Mutating a nanobody against a phage gp6-like connector protein

The starting design was a 126-residue nanobody, modelled against the helices and an adjoining loop of a phage gp6-like head-tail connector protein. Nothing here was measured experimentally: the structures and binding effects are all computational predictions.

Target sequence: MAIKDLLTKVSDDDLSMVKLSLRLDTDADDLLLMTLIKAARRDVIGQVGEEIDDFFDDNEIFETAVIIEVSHLYSHREAVSTQQTFEVPMAFYSLINSMKDDYRYQMFLKESDQP

Starting nanobody: EVQLVESGGGLVQPGGSLRLSCAASGRTSRIFAMAWFRQAPGQEREFVAGINLVYDKTLYADSVRGRFTNSRDNSKNTLYLQMNSLRAEDTAVYYCAATVRLSRAPNIPLENFDYWGQGTLVTVSS

Computed backbone of the complex, before any changes:
Amino acid sequence: MAIKDLLTKVSDDDLSMVKLSLRLDTDADDLLLMTLIKAARRDVIGQVGEEIDDFFDDNEIFETAVIIEVSHLYSHREAVSTQQTFEVPMAFYSLINSMKDDYRYQMFLKESDQP
Amino acid sequence: EVQLVESGGGLVQPGGSLRLSCAASGRTSRIFAMAWFRQAPGQEREFVAGINLVYDKTLYADSVRGRFTNSRDNSKNTLYLQMNSLRAEDTAVYYCAATVRLSRAPNIPLENFDYWGQGTLVTVSS
């Protein structure tokens, strides 16, 4: 799946996985959840890198990071304020850093294998 | 990379109105929140008005509520601040700010913003 598709499309399976993670059994917030999934994908991909189009395909670390961030945003959707700070779980940053390390290595391999 | 350029500052009489603009360029699709801050001489930079683009929610500082209106033109990546009923205490350099880190977007404290404009001076004086 191309990065362009990850940033613009949310499959029924993607939505269902997030709803299961949040223990939601209604469709009431589906539009919001699709927005949050796309936003989280954009955030994670933007932090890791956008030049390897299939880097995020079948990537369990990516999928986990997205679910953590969507869960964080959904749980705090009513708490938008100028005073409060809500921290994403530390596991999110560990997953981002792991992907950055892998991404940099894959970029090195890609450049080394150029004709 | 995001670049922010403010405009519209100037000299205005008490009770007057002024409209500030903040034009965003670069990787603007990554912006998850935008805000206006201001700083008067000798004071700390303070929040004025902000918009969370993910939840589509606008917040205002108590000191400007009812007098200032934040709005956005998505087609031009431009944030506006309409300032009405201006007072001498509104005199400050006004800064536009944006964040590209989504995990920080639910809140609009100063440390959550990664990109800042150079500011535009607003002077309210008779």

Residues are numbered sequentially along each chain, without an antibody numbering scheme. The nanobody's CDR3 set L102 against the target's helical residues A39, A40, D43, E69 and L73, while P106, N107 and I108 hydrogen bonded to the target loop at S81 and Q84. In CDR2, Y55, K57 and L59 gathered around target V80. In CDR1, F32 rested on target A39, and R27 formed a salt bridge with target E50. Each candidate was built on the current lead, initially this design.

1. L59G+N107D was predicted to hurt binding. Nanobody L59 had rested on target V80 and S81, while N107 lay along target Q84, T85 and F86 and hydrogen bonded to the Q84 backbone. Glycine removed a packing side chain and aspartate removed a hydrogen bond donor. Either could have mattered, but the candidate could not be placed reliably.

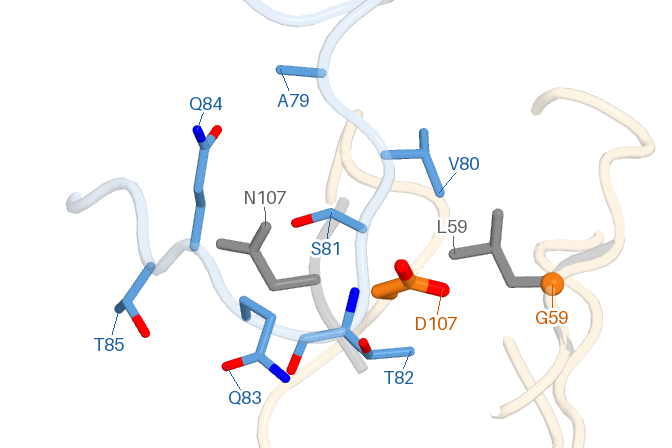
L59G+N107D laid onto the earlier design's pose near target V80, S81 and Q84, with old side chains gray, new ones orange and target residues blue. Throughout, dashed lines are the polar contacts of just the one model drawn; the description keeps to bonds found in a majority of the models.

2. For Y55W, the computed verdict was a loss. The tyrosine had touched target L73, R77 and V80 and hydrogen bonded to the L73 backbone. No dependable pose emerged for tryptophan, whose larger ring may have been too bulky here.

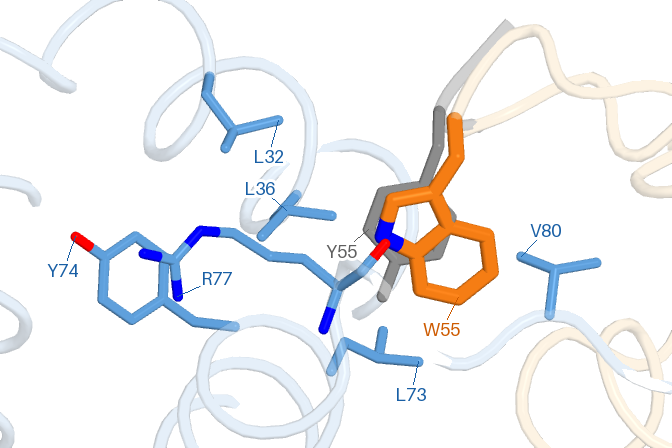
Y55W beside target L32, L36, L73, R77 and V80.

3. F32Q was harmful to predicted binding. The phenylalanine had covered target A39, a small nonpolar spot on a helix. A flexible, polar glutamine was probably a poorer cover, although its contacts could not be established.

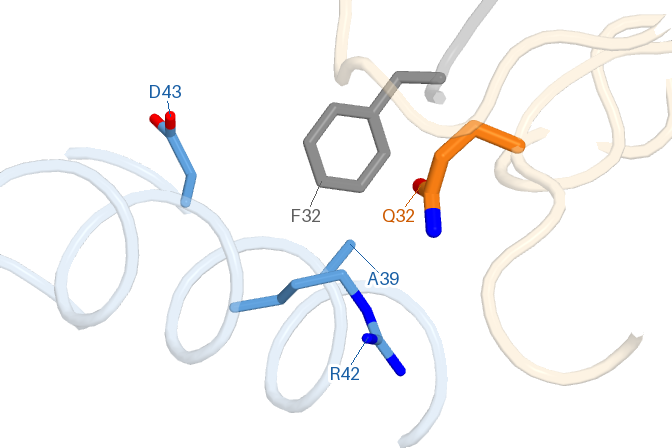
F32Q beside target A39, R42 and D43.

4. The modelled effect of S29D+F32Q was negative. Nanobody S29 had only grazed target R42, and aspartate could in principle pair with that arginine. The pose was again uncertain, and any such attraction apparently failed to make up for losing the F32 ring.

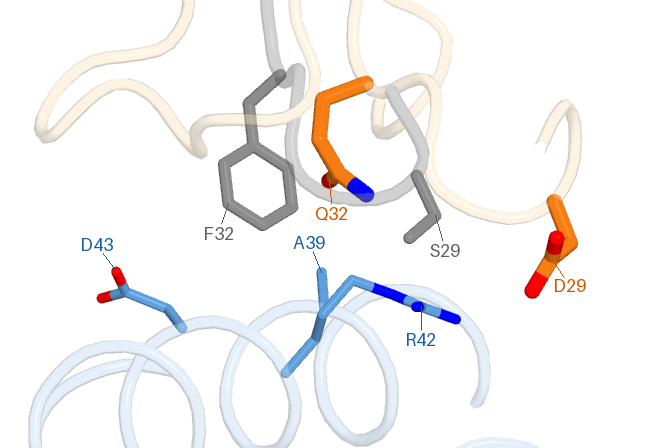
S29D+F32Q near target A39, R42 and D43.

5. Carrying N107S+L110P, the modelled complex appeared more stable, and this candidate became the current lead. Serine gave up the asparagine's packing but hydrogen bonded to the backbone of target F86 as well as Q84, and nanobody I108 gained contact with target T82. Position 110 had no lasting target contact before or after. A short hydroxyl side chain may have suited the exposed backbone, or proline may have stiffened CDR3; the effects were not separated.

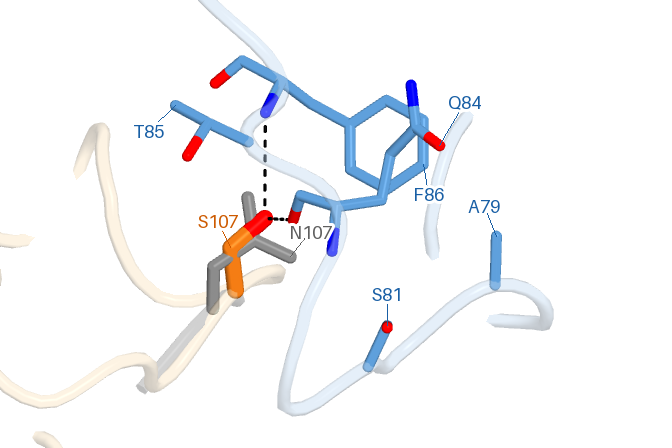
N107S beside target S81, Q84, T85 and F86.

6. With P106L+P109I, the complex was predicted to form more readily, and both mutations were carried forward. L106 kept the proline's contact with target L73 and its backbone hydrogen bond to S81, though not its contact with H76. I109 settled against target Q83, where proline had only brushed T82 and T85. Elsewhere, nanobody F32 and V54 gained contact with target A39 and R30 bonded to the target G46 backbone, while S103 lost backbone hydrogen bonds to target E69 and H72. Replacing the prolines may have let the whole interface reseat.

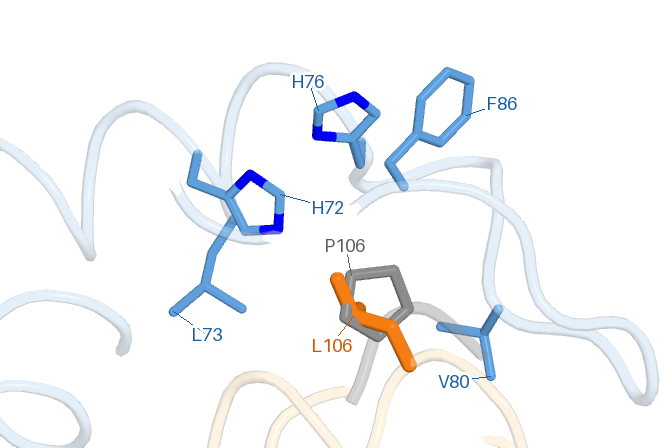
P106L among target H72, L73, H76, V80 and F86.

7. R27H+S103M neither helped nor hurt predicted binding, so the current lead stayed. Histidine lost the salt bridge to target E50, which nanobody R30 took over while releasing target G46. Methionine reached beyond the serine's contact with target V88 to E69, H72, P89 and F92. Gains and losses may have cancelled, or neither mutation mattered much.

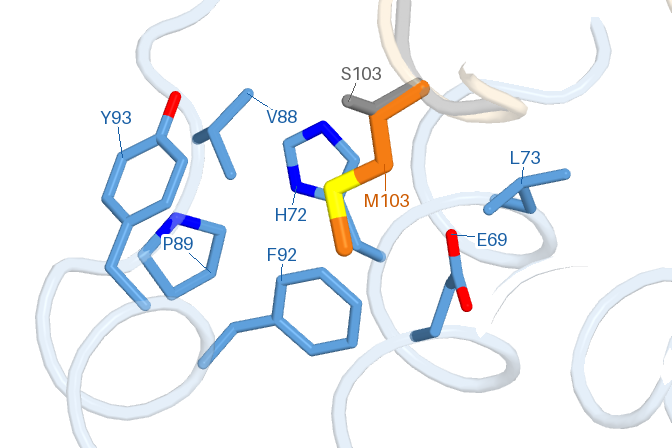
S103M among target E69, H72, V88, P89 and F92.

8. The computed verdict on R27Y+Y55K was a large loss. Y27 gave up the salt bridge to target E50. K55 hydrogen bonded to the backbone of target H76, R77 and A79, but abandoned the tyrosine's contacts with L32, L36 and V80. A charge beside those nonpolar residues and the positive R77 was plausibly costly, though the lost salt bridge may have shared the blame.

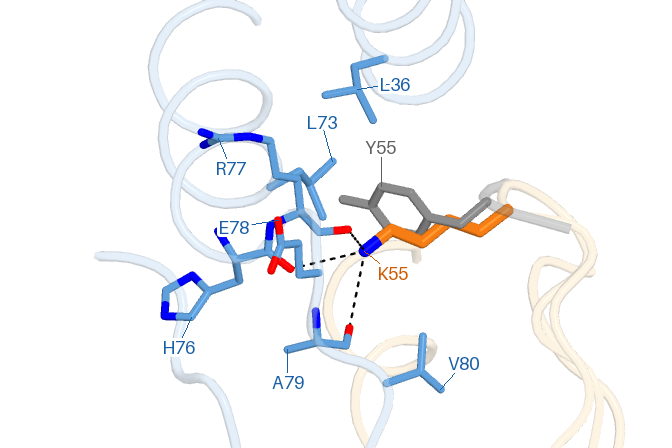
Y55K beside target L36, H76, R77, A79 and V80.

9. L59W+L102W was very harmful to predicted binding. Nanobody L102 had nestled among target A39, A40, D43, E69 and L73, and L59 had lain on target V80 and S81. The candidate had no trustworthy pose. Tryptophan probably overfilled one or both sites.

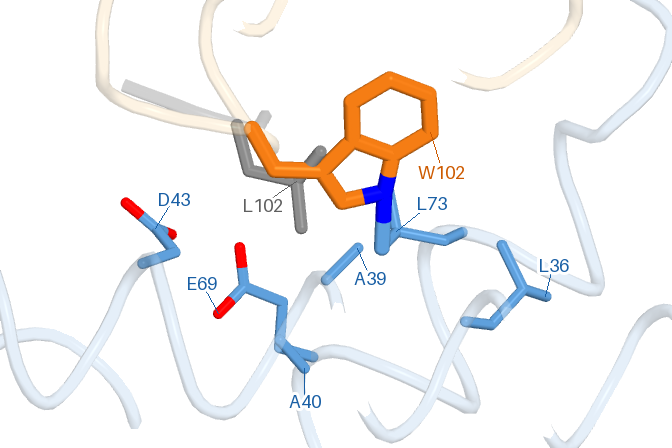
L102W among target A39, A40, D43, E69 and L73.

10. The modelled effect of S29V+L102R was strongly negative, and the binding geometry was left unresolved. Nanobody S29 had bonded to target R42 through its backbone, which valine could in principle still do. Arginine at 102 might seem a match for target D43 and E69, but the leucine had also touched A39, A40 and L73. That site likely preferred a compact nonpolar group, although neither mutation was tried alone.

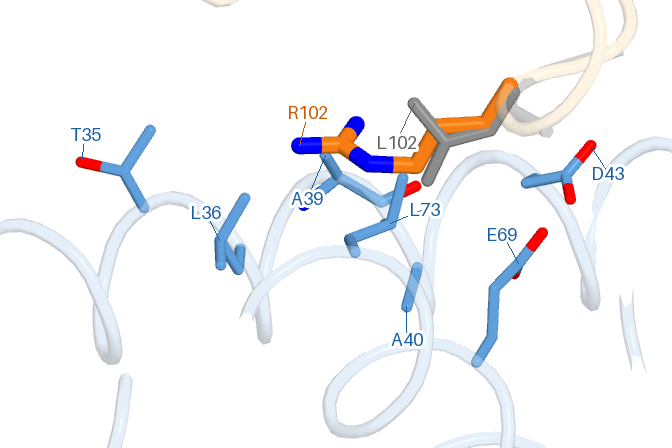
L102R laid onto the earlier design's pose among target A39, A40, D43, E69 and L73.

11. Carrying F32R, the modelled complex appeared far less stable than the current lead. By now the phenylalanine spanned target A39, R42 and D43, whereas arginine yielded no reliable pose. Repulsion from R42 was possible, but since neutral glutamine had also fared badly, loss of the nonpolar ring was the simpler inference.

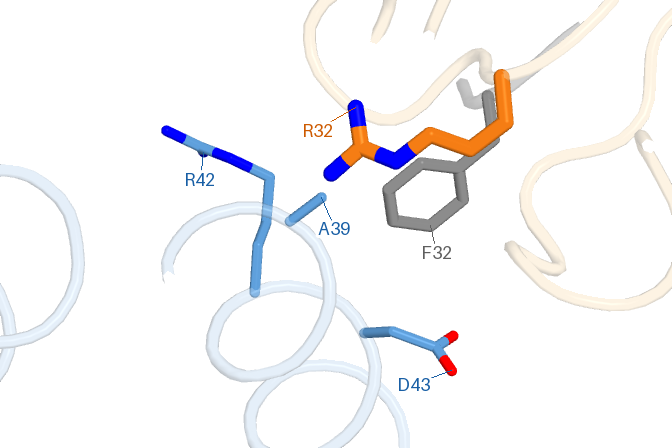
F32R beside target A39, R42 and D43.

12. With Y55L, the complex was predicted to form far more readily, making this the current lead. Leucine kept contact with target R77 but lost the tyrosine's contacts with L32, L36 and V80 and its hydrogen bond to L73. Nanobody L106 gained target H76, while I109 left target Q83. These contacts did not explain so large a gain. Given the tryptophan and lysine results, a smaller, uncharged side chain may simply have fitted with less strain.

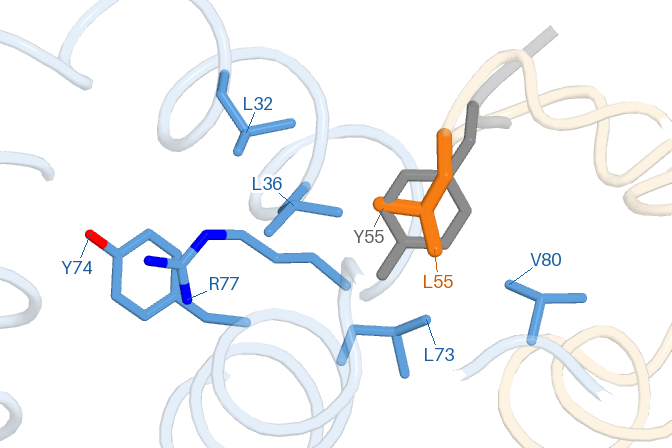
Y55L beside target L32, L36, L73, R77 and V80.

13. S103T made no clear difference to predicted binding and was not kept. Threonine pressed against target E69, H72 and V88, which serine had only skimmed, and nanobody S107 gained contact with target T85. As with methionine, more contact at 103 brought no evident reward.

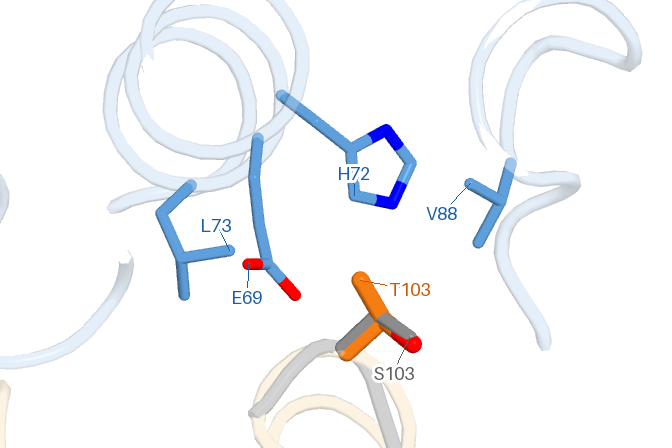
S103T among target E69, H72, L73 and V88.

14. For S107D+I108W, the computed verdict was a heavy loss. Aspartate lay along target Q84, T85 and F86, with a hydrogen bond to the backbone of F86 in place of Q84. Tryptophan kept the backbone pairing with target S81 and spread over V80 to T82, while nanobody R101 lost target Q47. Burying a charge against the loop, or crowding it with a large ring, may have outweighed the added contact.

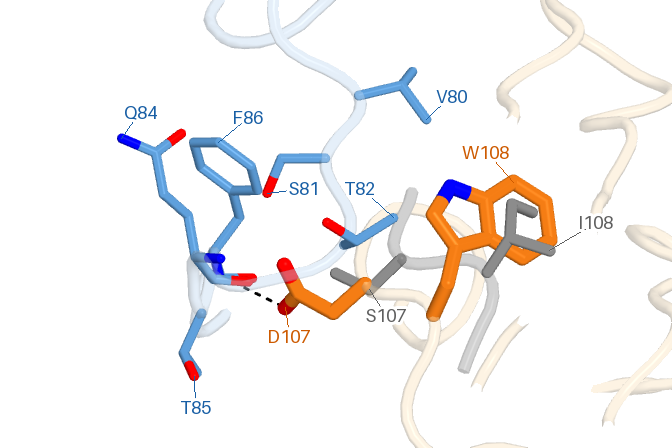
S107D+I108W along target V80, S81, T82, Q84, T85 and F86.

15. N52D was very harmful to predicted binding. Both side chains made only glancing contact with target V80, so direct contacts offered little explanation. Elsewhere, nanobody L106 lost target H76 and F86, and R101 lost target Q47. As the two residues are almost the same size, the new charge was the likely cause, perhaps because it was partly shielded from water.

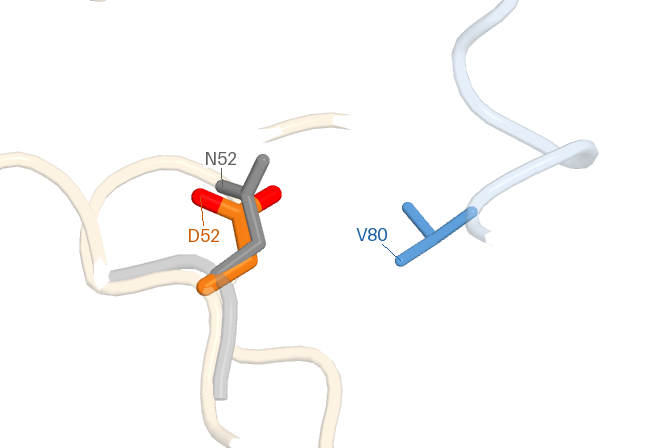
N52D beside target V80.

16. The modelled effect of R30K+K57Y was sharply negative. K30 formed a salt bridge with target E50 in place of the arginine's packing and hydrogen bond at G46. Y57 still touched target V80 but lost the salt bridge to E78, and nanobody L106 again slipped off target H76 and F86. Either lost polar contact could have contributed.

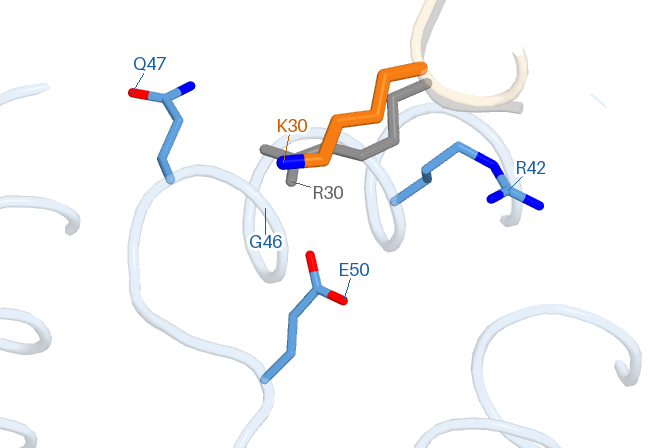
R30K near target R42, G46, Q47 and E50.

17. Carrying F32N+L106F, the modelled complex appeared much less stable than the current lead. Asparagine traded the ring's coverage of target A39, R42 and D43 for a hydrogen bond to R42. F106 held on to target L73 and S81 but lost H76 and F86. The result echoed the other polar replacements at 32, though the larger, rigid residue at 106 may also have fitted poorly.

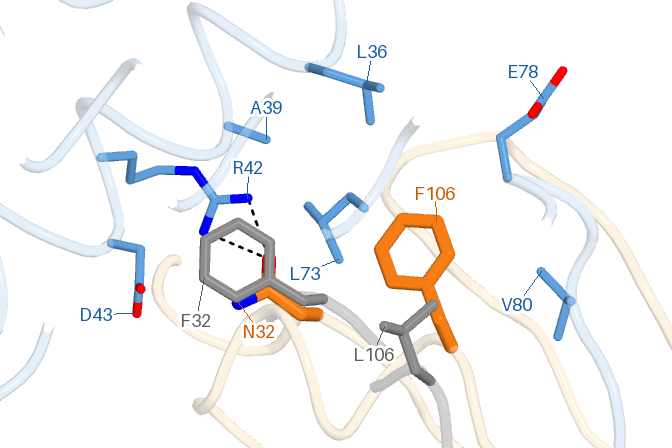
F32N+L106F with target A39, R42, D43, L73 and V80.

The best design was candidate 12, carrying Y55L+P106L+N107S+P109I+L110P. It had a confidently modelled interface and was predicted to bind far better than the start.

Final nanobody: EVQLVESGGGLVQPGGSLRLSCAASGRTSRIFAMAWFRQAPGQEREFVAGINLVLDKTLYADSVRGRFTNSRDNSKNTLYLQMNSLRAEDTAVYYCAATVRLSRALSIIPENFDYWGQGTLVTVSS

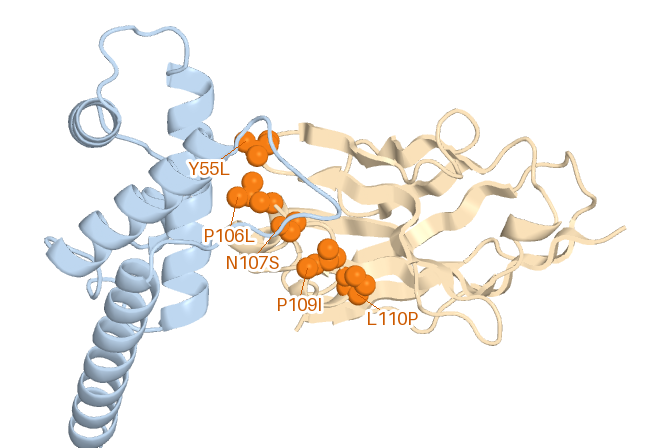
The whole final complex, with the target pale blue, the nanobody pale orange and side chains that differ from the start as orange spheres.

Against this target's helices, the predictions favored nonpolar side chains of fitting size: the nanobody's F32 ring over target A39, R42 and D43, and a compact L102 between target A39 and L73. Leucine was also favored at 55, against target R77, the only gain traced to a single mutation. Along the target loop, the preferred arrangement had L59 on target V80, L106 reaching target H76 and F86, the backbones of 106 and 108 bonded to target S81, and a small, neutral S107 bonded to target Q84. I109 and P110 arrived in paired mutations, so their own value remained uncertain. Positive side chains completed the interface, with R27 at target E50, R30 at the target G46 backbone and K57 at target E78.

The predictions argued against polar or charged residues at nanobody position 32, aspartate at 52 and tryptophan at 55. With less certainty, because the mutations came in pairs, they also disfavored lysine at 55, bulk or charge at 102, aspartate at 107, glycine at 59, and large rings at 57, 59, 106 or 108. Extra contact at 103 made little difference, and throughout, matching a site's size and polarity appeared to matter more than touching more of the target.